A binder for this site has to suit a chemically mixed surface, where helices carrying leucine and alanine lie beside polar loops and arginine-bearing strands. Covering the nonpolar side chains must be reconciled with satisfying the polar groups around them. The target is a PadR family transcriptional regulator from Actinoplanes, possibly a single domain of it, and the binder is a nanobody. All structures and effects on binding described here come from computation, not experiment.

Target: MPEPTLLILTALSAQPLHGYGIVQSVLLLSGGEVKLRPGLLFGALDRLDQQGLIAVDREDEVGGRVRRYYRLSDRGAAVLAAQPRPRATVAVRPSLAGGAA

Starting nanobody: EVQLVESGGGLVQPGGSLRLSCAASGGTFTSRIWGWFRQAPGKEREFVAAIWLNIGHTAYADSVKGRFTISADNSKNTAYLQMNSLKPEDTAVYYCAKMNDYGDLDWGQGTLVTVSS

Computed backbone of the complex, before any changes:
Amino acid sequence: MPEPTLLILTALSAQPLHGYGIVQSVLLLSGGEVKLRPGLLFGALDRLDQQGLIAVDREDEVGGRVRRYYRLSDRGAAVLAAQPRPRATVAVRPSLAGGAA
Amino acid sequence: EVQLVESGGGLVQPGGSLRLSCAASGGTFTSRIWGWFRQAPGKEREFVAAIWLNIGHTAYADSVKGRFTISADNSKNTAYLQMNSLKPEDTAVYYCAKMNDYGDLDWGQGTLVTVSS
Repeated sequence: MPEPTLLILTALSAQPLHGYGIVQSVLLLSGGEVKLRPGLLFGALDRLDQQGLIAVDREDEVGGRVRRYYRLSDRGAAVLAAQPRPRATVAVRPSLAGGAA
Repeated sequence: EVQLVESGGGLVQPGGSLRLSCAASGGTFTSRIWGWFRQAPGKEREFVAAIWLNIGHTAYADSVKGRFTISADNSKNTAYLQMNSLKPEDTAVYYCAKMNDYGDLDWGQGTLVTVSS
């Protein structure tokens, strides 16, 4: 799994996000090292959606513009969980993300 | 509306320490993602540290690793940045950021840290 794709899936494991939220989350996860360009982001999102790894969660109107939020699918979560032990603390435990609050 | 208020900035000598705090108020927060950024005069805002409480992940810029520690207390809606072994190049306005429920970063107004003899 290419590293930017892994970061995108990890970002979405925490919460549904719109495009810019994904860019910011990937930046945070990578310690400032991965800055996704918008064009590359939306191409990756379209591909991940077509592969069934993510799905549209909802669409909202913000400031007169439609925002599309993506979520991690069950297949996407399985792919992320099948990763070998991460070299960094990228490890994700999706089952804990919504239950600890 | 959600507000982030930083505190703890000030003047400190090289080698000194400061602890920054960032309190969030005015809403409900399901996101457990906080960040600290800084902007030195004439420079672009740069990443400093982030914490993802839901997965136990922290990340740091290389320039601060081993010297700065981010933490957060979710019960107080507060994040912290412990800054040790401060250097003149750490001089900047420090901004906290928190991922909100809409997937955007909310930003504080900043707190000035000056490291100077």

Residues are numbered sequentially along each chain, without an antibody numbering scheme. At the start, the nanobody's Phe37, Phe47 and Ala50 surround target Leu28, while its CDR2 loop meets target Leu29 and its CDR3 loop reaches target Gln15, His18, Gln24, Arg67 and Tyr69. Each candidate carries replacements in the nanobody and is compared with the template, the best design up to that point.

His57Arg + Gly103His is predicted to impair binding severely. In the template, His57 of CDR2 lies against target Leu29 and hydrogen-bonds to its backbone, while Gly103 of CDR3 grazes target Leu17 and His18. The candidate has no reliable placement. Arginine may miss the backbone bond, or histidine may crowd a spot that has only held glycine.

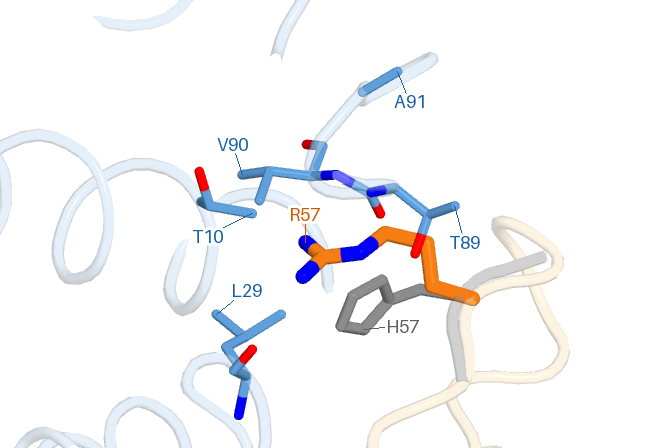
His57Arg, overlaid on the template's pose near target Leu29 and Thr89, with the old side chain gray, the new one orange and target residues blue. Dashes in these pictures mark polar contacts in a single prediction; some don't hold up in repeat predictions, and the text doesn't count them.

Arg32Gln + Asp104Glu is predicted to be harmful. Arg32 in CDR1 has no stable partner, but Asp104 in CDR3 forms a hydrogen bond with target His18 and a salt bridge with target Arg67. Glutamate keeps the charge and may position it less well, although the model is too uncertain to show this.

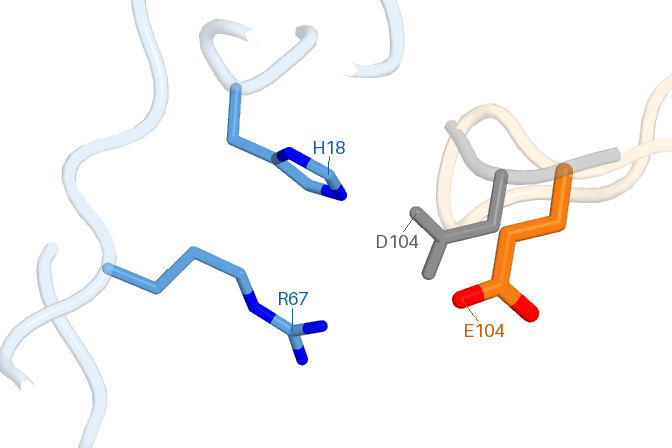
Asp104Glu beside target His18 and Arg67.

For Asn54Tyr + Met99Phe, the prediction is a large impairment of binding. Asn54 in CDR2 only brushes target Ala14, and Met99 in CDR3 sits loosely near target Leu17, Gln24 and Ser25. Both become rigid aromatic residues, and without a dependable pose the effect of one ring cannot be separated from that of the other.

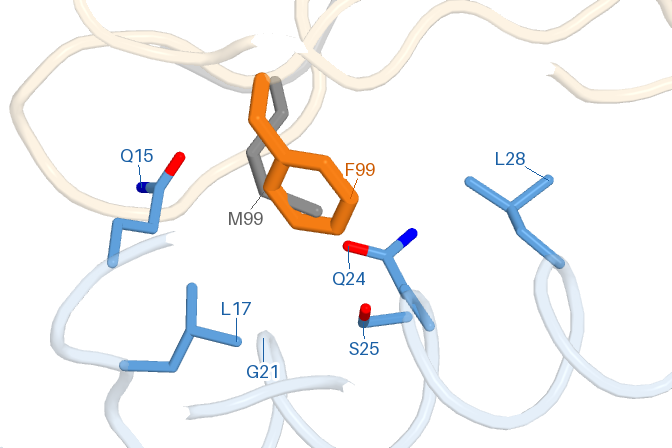
Met99Phe among target Gln15, Leu17, Gln24, Ser25 and Leu28.

Ala50Phe + Tyr102Leu is predicted to be very harmful and leaves the binding geometry unresolved. Ala50 in CDR2 already touches target Leu28, so a phenyl ring may not fit. Tyr102 in CDR3 bonds to target His18 and Tyr69 through its backbone, which leucine could also do unless the loop changes shape.

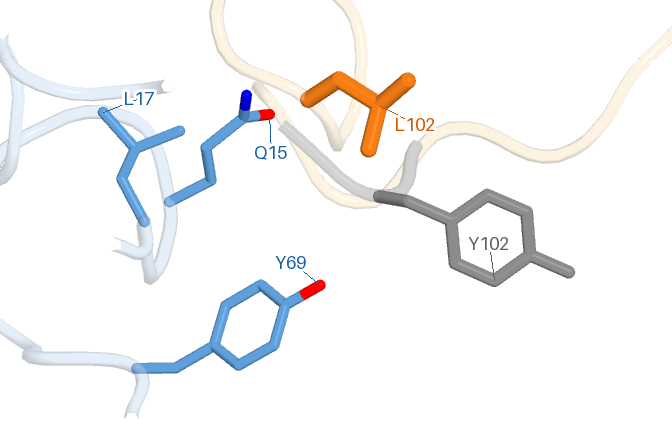
Tyr102Leu near target Gln15, Leu17 and Tyr69.

Ala50Ser + Asp104Ile is predicted to be harmless, with no clear gain, and the template stays. Ser50 keeps the contact with target Leu28 and adds a hydrogen bond to its backbone. Ile104 gives up the bonds to target His18 and Arg67, merely skimming them. The pose shifts and the nanobody's Met99 meets target Gln24, so new contacts may offset the lost polar ones.

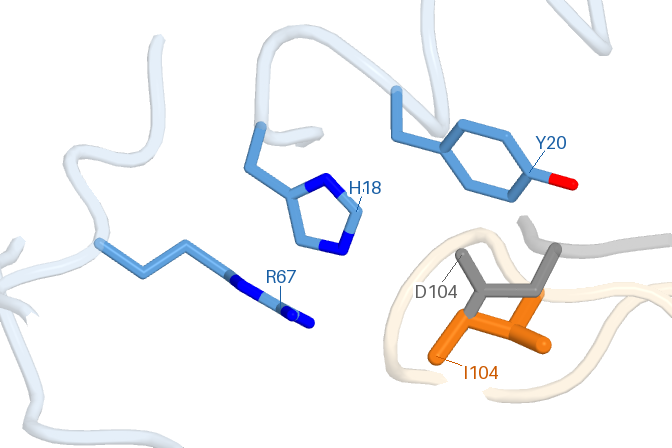
Asp104Ile with target His18, Tyr20 and Arg67.

A steep decline in binding is predicted for Asp101Leu + Asp104Thr, whose orientation is uncertain. In CDR3, Asp101 lightly touches target Gln15 and Arg58, and Asp104 pairs with target Arg67. Removing both acids near these arginines may matter, though the preceding candidate tolerates the loss of Asp104.

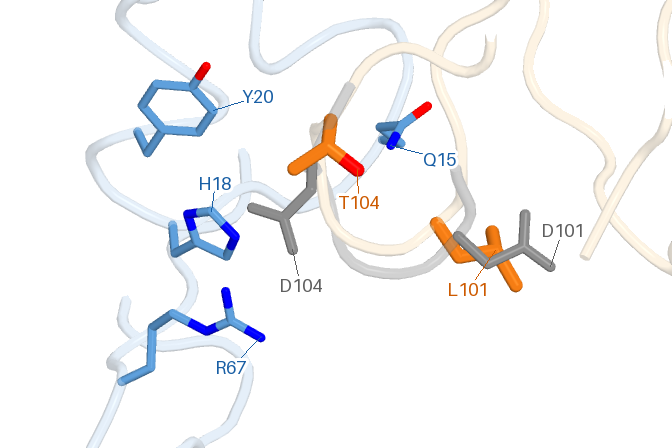
Asp104Thr and Asp101Leu with target Gln15, His18, Tyr20 and Arg67.

Asn100Ser + Asp104Lys is predicted to impair binding, and no credible complex emerges. Asn100 in CDR3 bonds to target Gln15 through its backbone, which serine retains. Lysine puts a positive charge where aspartate faced target Arg67, making repulsion a plausible cause.

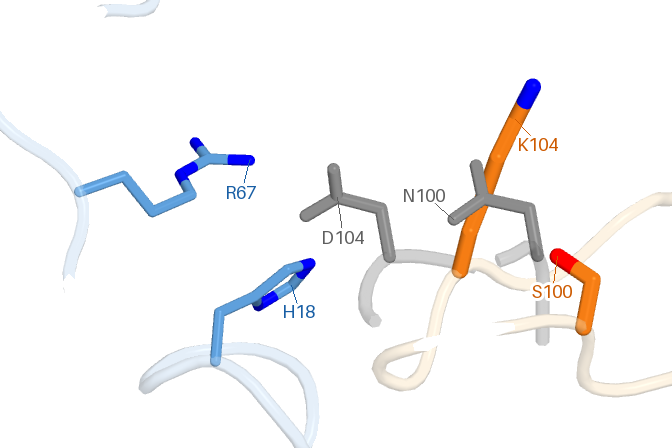
Asp104Lys and Asn100Ser with target His18 and Arg67.

Ser31Arg + Ala59Ser is also predicted to be harmful. Ser31 in CDR1 hydrogen-bonds to target Gln15, and Ala59 in CDR2 lies at the edge of target Leu28 and Leu29. The candidate lengthens the first side chain and makes the second polar, but its placement is too doubtful to show which matters.

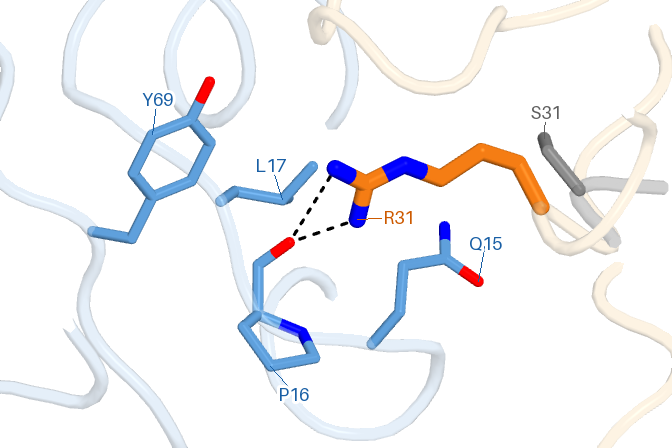
Ser31Arg near target Gln15, Pro16, Leu17 and Tyr69.

Arg32Val + Trp52Leu is predicted to improve binding and becomes the template. Position 32 has no stable partner before or after. In CDR2, Trp52 covers target Ala11, Ala14, Ser25 and Leu29, whereas the smaller leucine meets Thr10 and Leu29. The pose shifts: nanobody Ile33 reaches target Ala14, Met99 reaches target Leu17, and the Gly103 backbone bonds to target His18. Removing the bulky indole may let the neighbouring loops settle closer, although Val32 could also contribute.

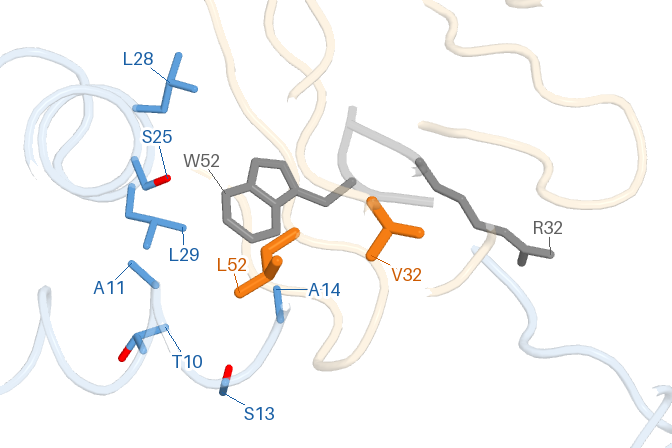
Trp52Leu and Arg32Val with target Thr10, Ala11, Ala14, Ser25 and Leu29.

Thr58Glu + Asn100Phe is predicted to impair binding greatly. Thr58 in CDR2 just reaches target Thr89, and Asn100 makes its backbone bond to target Gln15. A new charge or a bulky ring could disturb either loop, but the ill-defined complex offers no explanation.

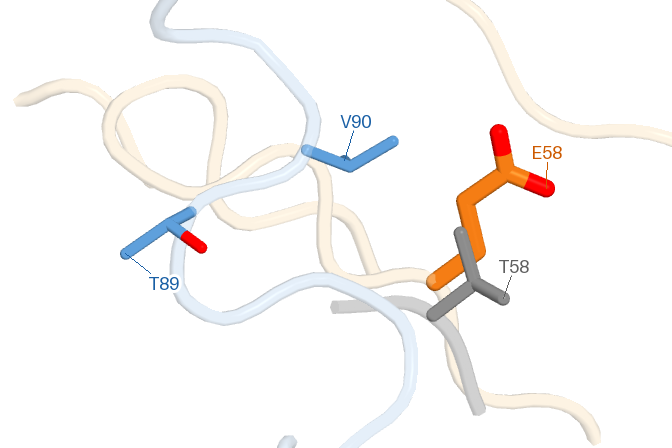
Thr58Glu near target Thr89 and Val90.

With Ile33Met + Ala59Glu, the predicted effect is harmful. In a shifted pose, CDR1 position 33 trades target Ala14 for Ser25, Leu28 and Leu29, and Glu59 rests against target Leu29, which alanine only grazed. The added contact does not pay off, perhaps because it brings a carboxylate next to a nonpolar side chain.

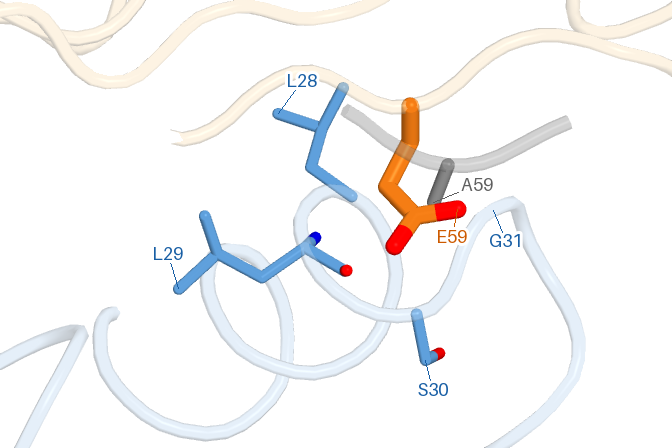
Ala59Glu beside target Leu28, Leu29, Ser30 and Gly31.

Gly35Lys + Ala59Ser is predicted to be highly harmful, with no settled pose. Gly35 in CDR1 and Ala59 both border target Leu28, and a long, charged lysine probably suits this nonpolar space poorly. Ser59 has now appeared in two unfavourable pairs, so it may share responsibility.

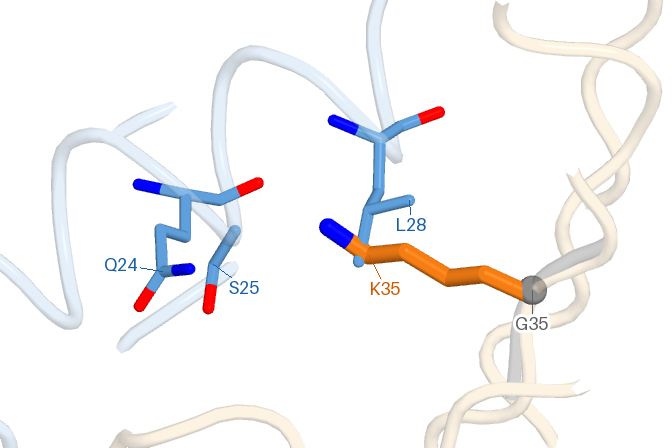
Gly35Lys, overlaid on the template's pose near target Gln24, Ser25 and Leu28.

Ser31Arg + Leu52Tyr is predicted to be helpful and is carried forward. Arg31 lies along target Gln15 in place of serine's hydrogen bond. Tyr52 extends beyond leucine's Leu29 contact to target Ala14 and Leu28, and hydrogen-bonds to both the side chain and backbone of target Ser25. As the pose shifts, nanobody Asn54 and Ile55 close on target Ala14, with Asn54 bonding to its backbone. The contacts recently gained by nanobody Ile33, Met99 and Gly103 disappear. Tyrosine's combination of ring and hydroxyl seems the likelier source of the gain, but it is not tested alone.

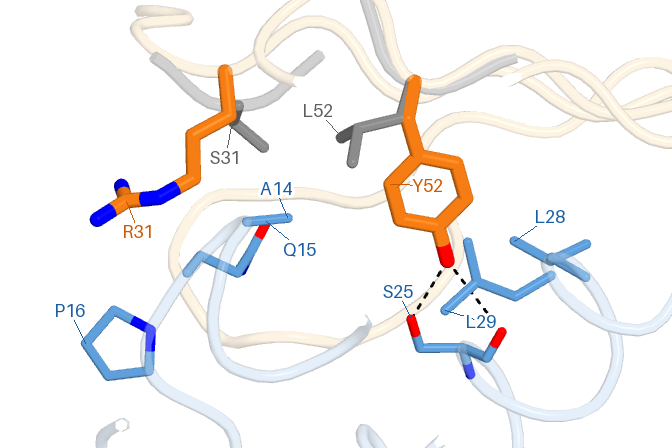
Leu52Tyr and Ser31Arg with target Ala14, Gln15, Ser25, Leu28 and Leu29, the old binder overlaid on the new pose.

Asn54Ile + Tyr102Trp is predicted to impair binding sharply. Isoleucine has no amide to reproduce Asn54's bond to the target Ala14 backbone. Tryptophan adds bulk where the Tyr102 backbone bonds to target His18 and Tyr69. Either could explain why the candidate cannot be placed reliably.

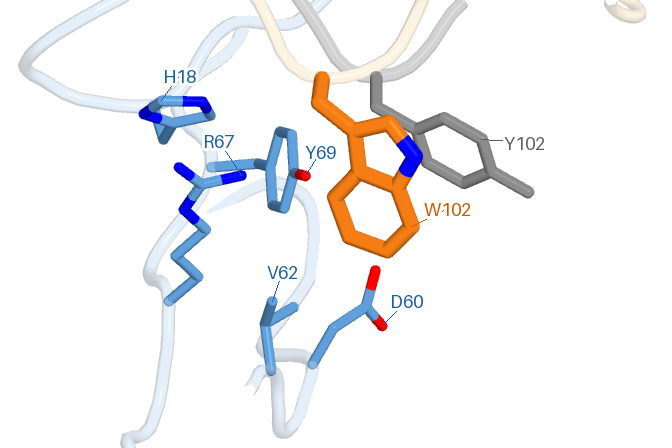
Tyr102Trp near target His18, Arg67 and Tyr69.

The prediction for Tyr52Gly + Leu105Ile is a major loss of binding, with the pose in doubt. Glycine removes both the ring against target Leu28 and Leu29 and the hydroxyl at target Ser25. That probably outweighs the change in branching at CDR3 position 105, where leucine touches target Gln24.

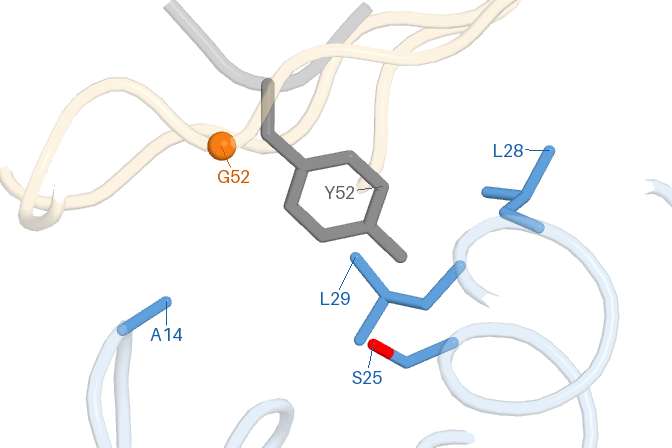
Tyr52Gly with target Ala14, Ser25, Leu28 and Leu29.

Asn54Gln + Ile55Glu is predicted to be very harmful and yields no trustworthy arrangement. Both original CDR2 residues contact target Ala14. Glutamine may overshoot the backbone bond, while glutamate would put a charge against a methyl group.

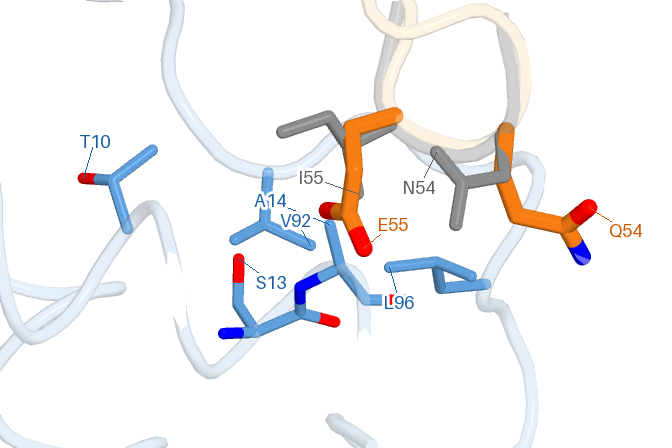
Ile55Glu and Asn54Gln, overlaid on the template's pose near target Thr10, Ser13 and Ala14.

Tyr52Glu + Asn54Asp is predicted to impair binding drastically, again leaving the pose undetermined. Two carboxylates replace the ring beside target Leu28 and Leu29 and the amide at target Ala14. Shedding water from these charges is probably costly on such an uncharged patch.

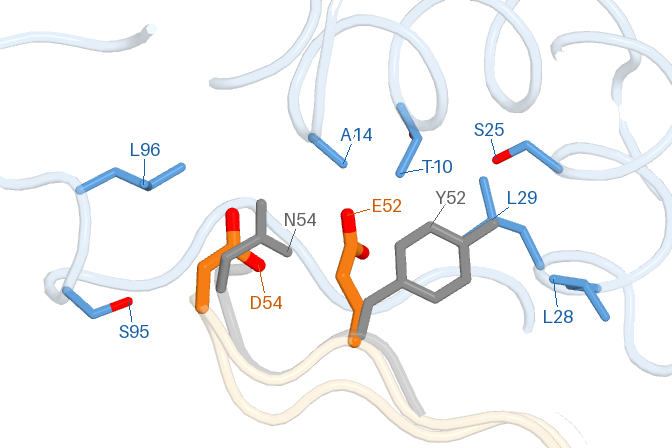
Tyr52Glu and Asn54Asp, overlaid on the template's pose near target Ala14, Ser25, Leu28 and Leu29.

Arg31Val + Met99Phe is predicted to improve binding and forms the new template. Valine keeps the contact with target Gln15 using a shorter, uncharged side chain. Met99 touches target Gln15 and Ser25, whereas Phe99 spans Leu17, Gln24, Ser25 and Leu28, plausibly filling the space between the leucines better. The backbone bond to target His18 passes from nanobody Tyr102 to Gly103. The earlier setback with Phe99 may therefore reflect its partner, Tyr54, or the different template.

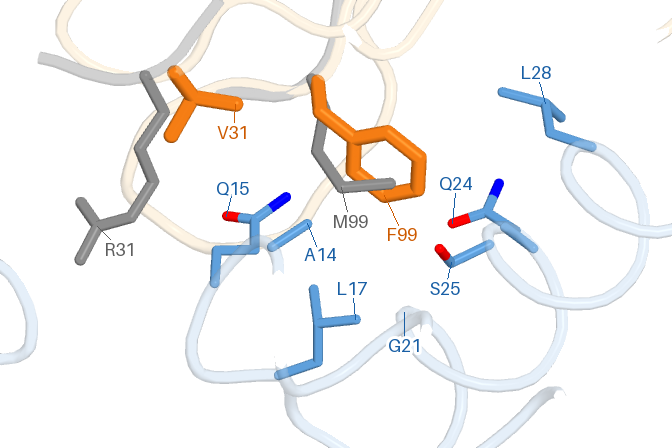
Met99Phe and Arg31Val with target Gln15, Leu17, Gln24, Ser25 and Leu28.

Tyr52Phe + Ile55Trp is predicted to be severely harmful. Phe52 still meets target Leu28 and Leu29 but loses Ala14 and, lacking a hydroxyl, the bonds to Ser25. Trp55 spreads from target Ala14 onto Thr10 and Ser13. The pose shifts, and nanobody Asn54 and His57 lose their bonds to the target backbone. The larger nonpolar surface apparently cannot compensate for these hydrogen bonds.

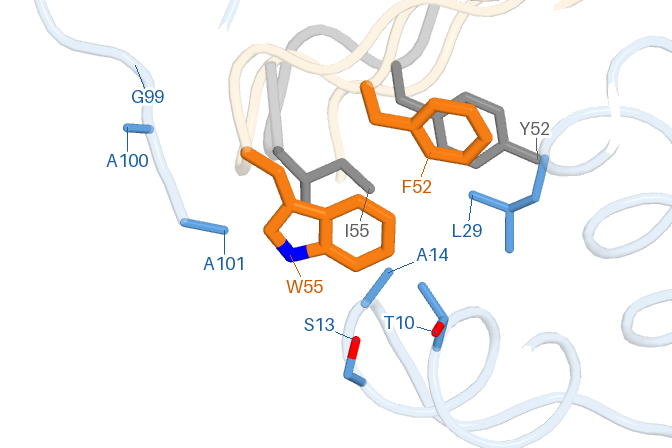
Ile55Trp and Tyr52Phe with target Thr10, Ser13, Ala14 and Leu29.

The best design overall combines Ser31Val + Arg32Val + Trp52Tyr + Met99Phe. It is predicted to bind far better than the starting nanobody, and its modelled interface is well defined.

Final nanobody: EVQLVESGGGLVQPGGSLRLSCAASGGTFTVVIWGWFRQAPGKEREFVAAIYLNIGHTAYADSVKGRFTISADNSKNTAYLQMNSLKPEDTAVYYCAKFNDYGDLDWGQGTLVTVSS

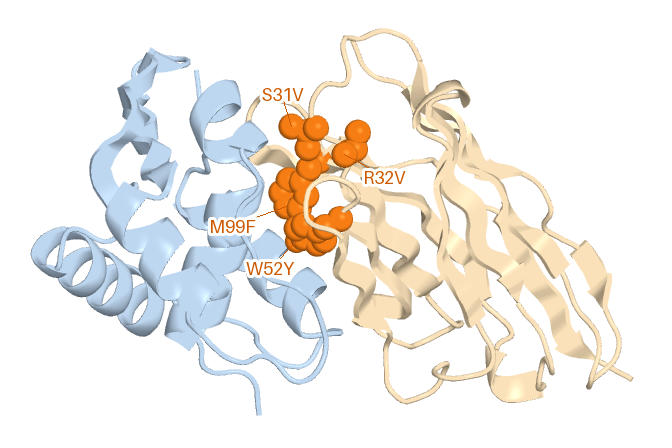
The final complex, with the target pale blue, the nanobody pale orange and the side chains that differ from the start as orange spheres.

The predictions favor nonpolar cover over target Leu28 and Leu29, bordered by well-placed hydrogen bonds. On the nanobody, Phe37, Phe47 and a small residue at position 50 enclose target Leu28, and Phe99 links that patch to target Leu17. Position 52 does best with tyrosine, which covers the leucines while bonding to target Ser25. The nanobody's Asn54 and His57 bond to the target backbone at Ala14 and Leu29, while its nonpolar Ile55, Val31 and Leu105 meet target Ala14, Gln15 and Gln24, respectively. In CDR3, the backbone at Tyr102 and Gly103 engages target Tyr69 and His18. The nanobody's Asp104 suits target His18 and Arg67, although isoleucine is tolerated there alongside Ser50.

The predictions disfavor new charges beside the target's leucines or Ala14, a positive charge facing its Arg67, extra bulk at nanobody positions 35, 50, 54 and 103, and exchanging hydrogen bonds for nonpolar surface in CDR2. Because every candidate carries paired replacements, these preferences for individual positions remain inferences.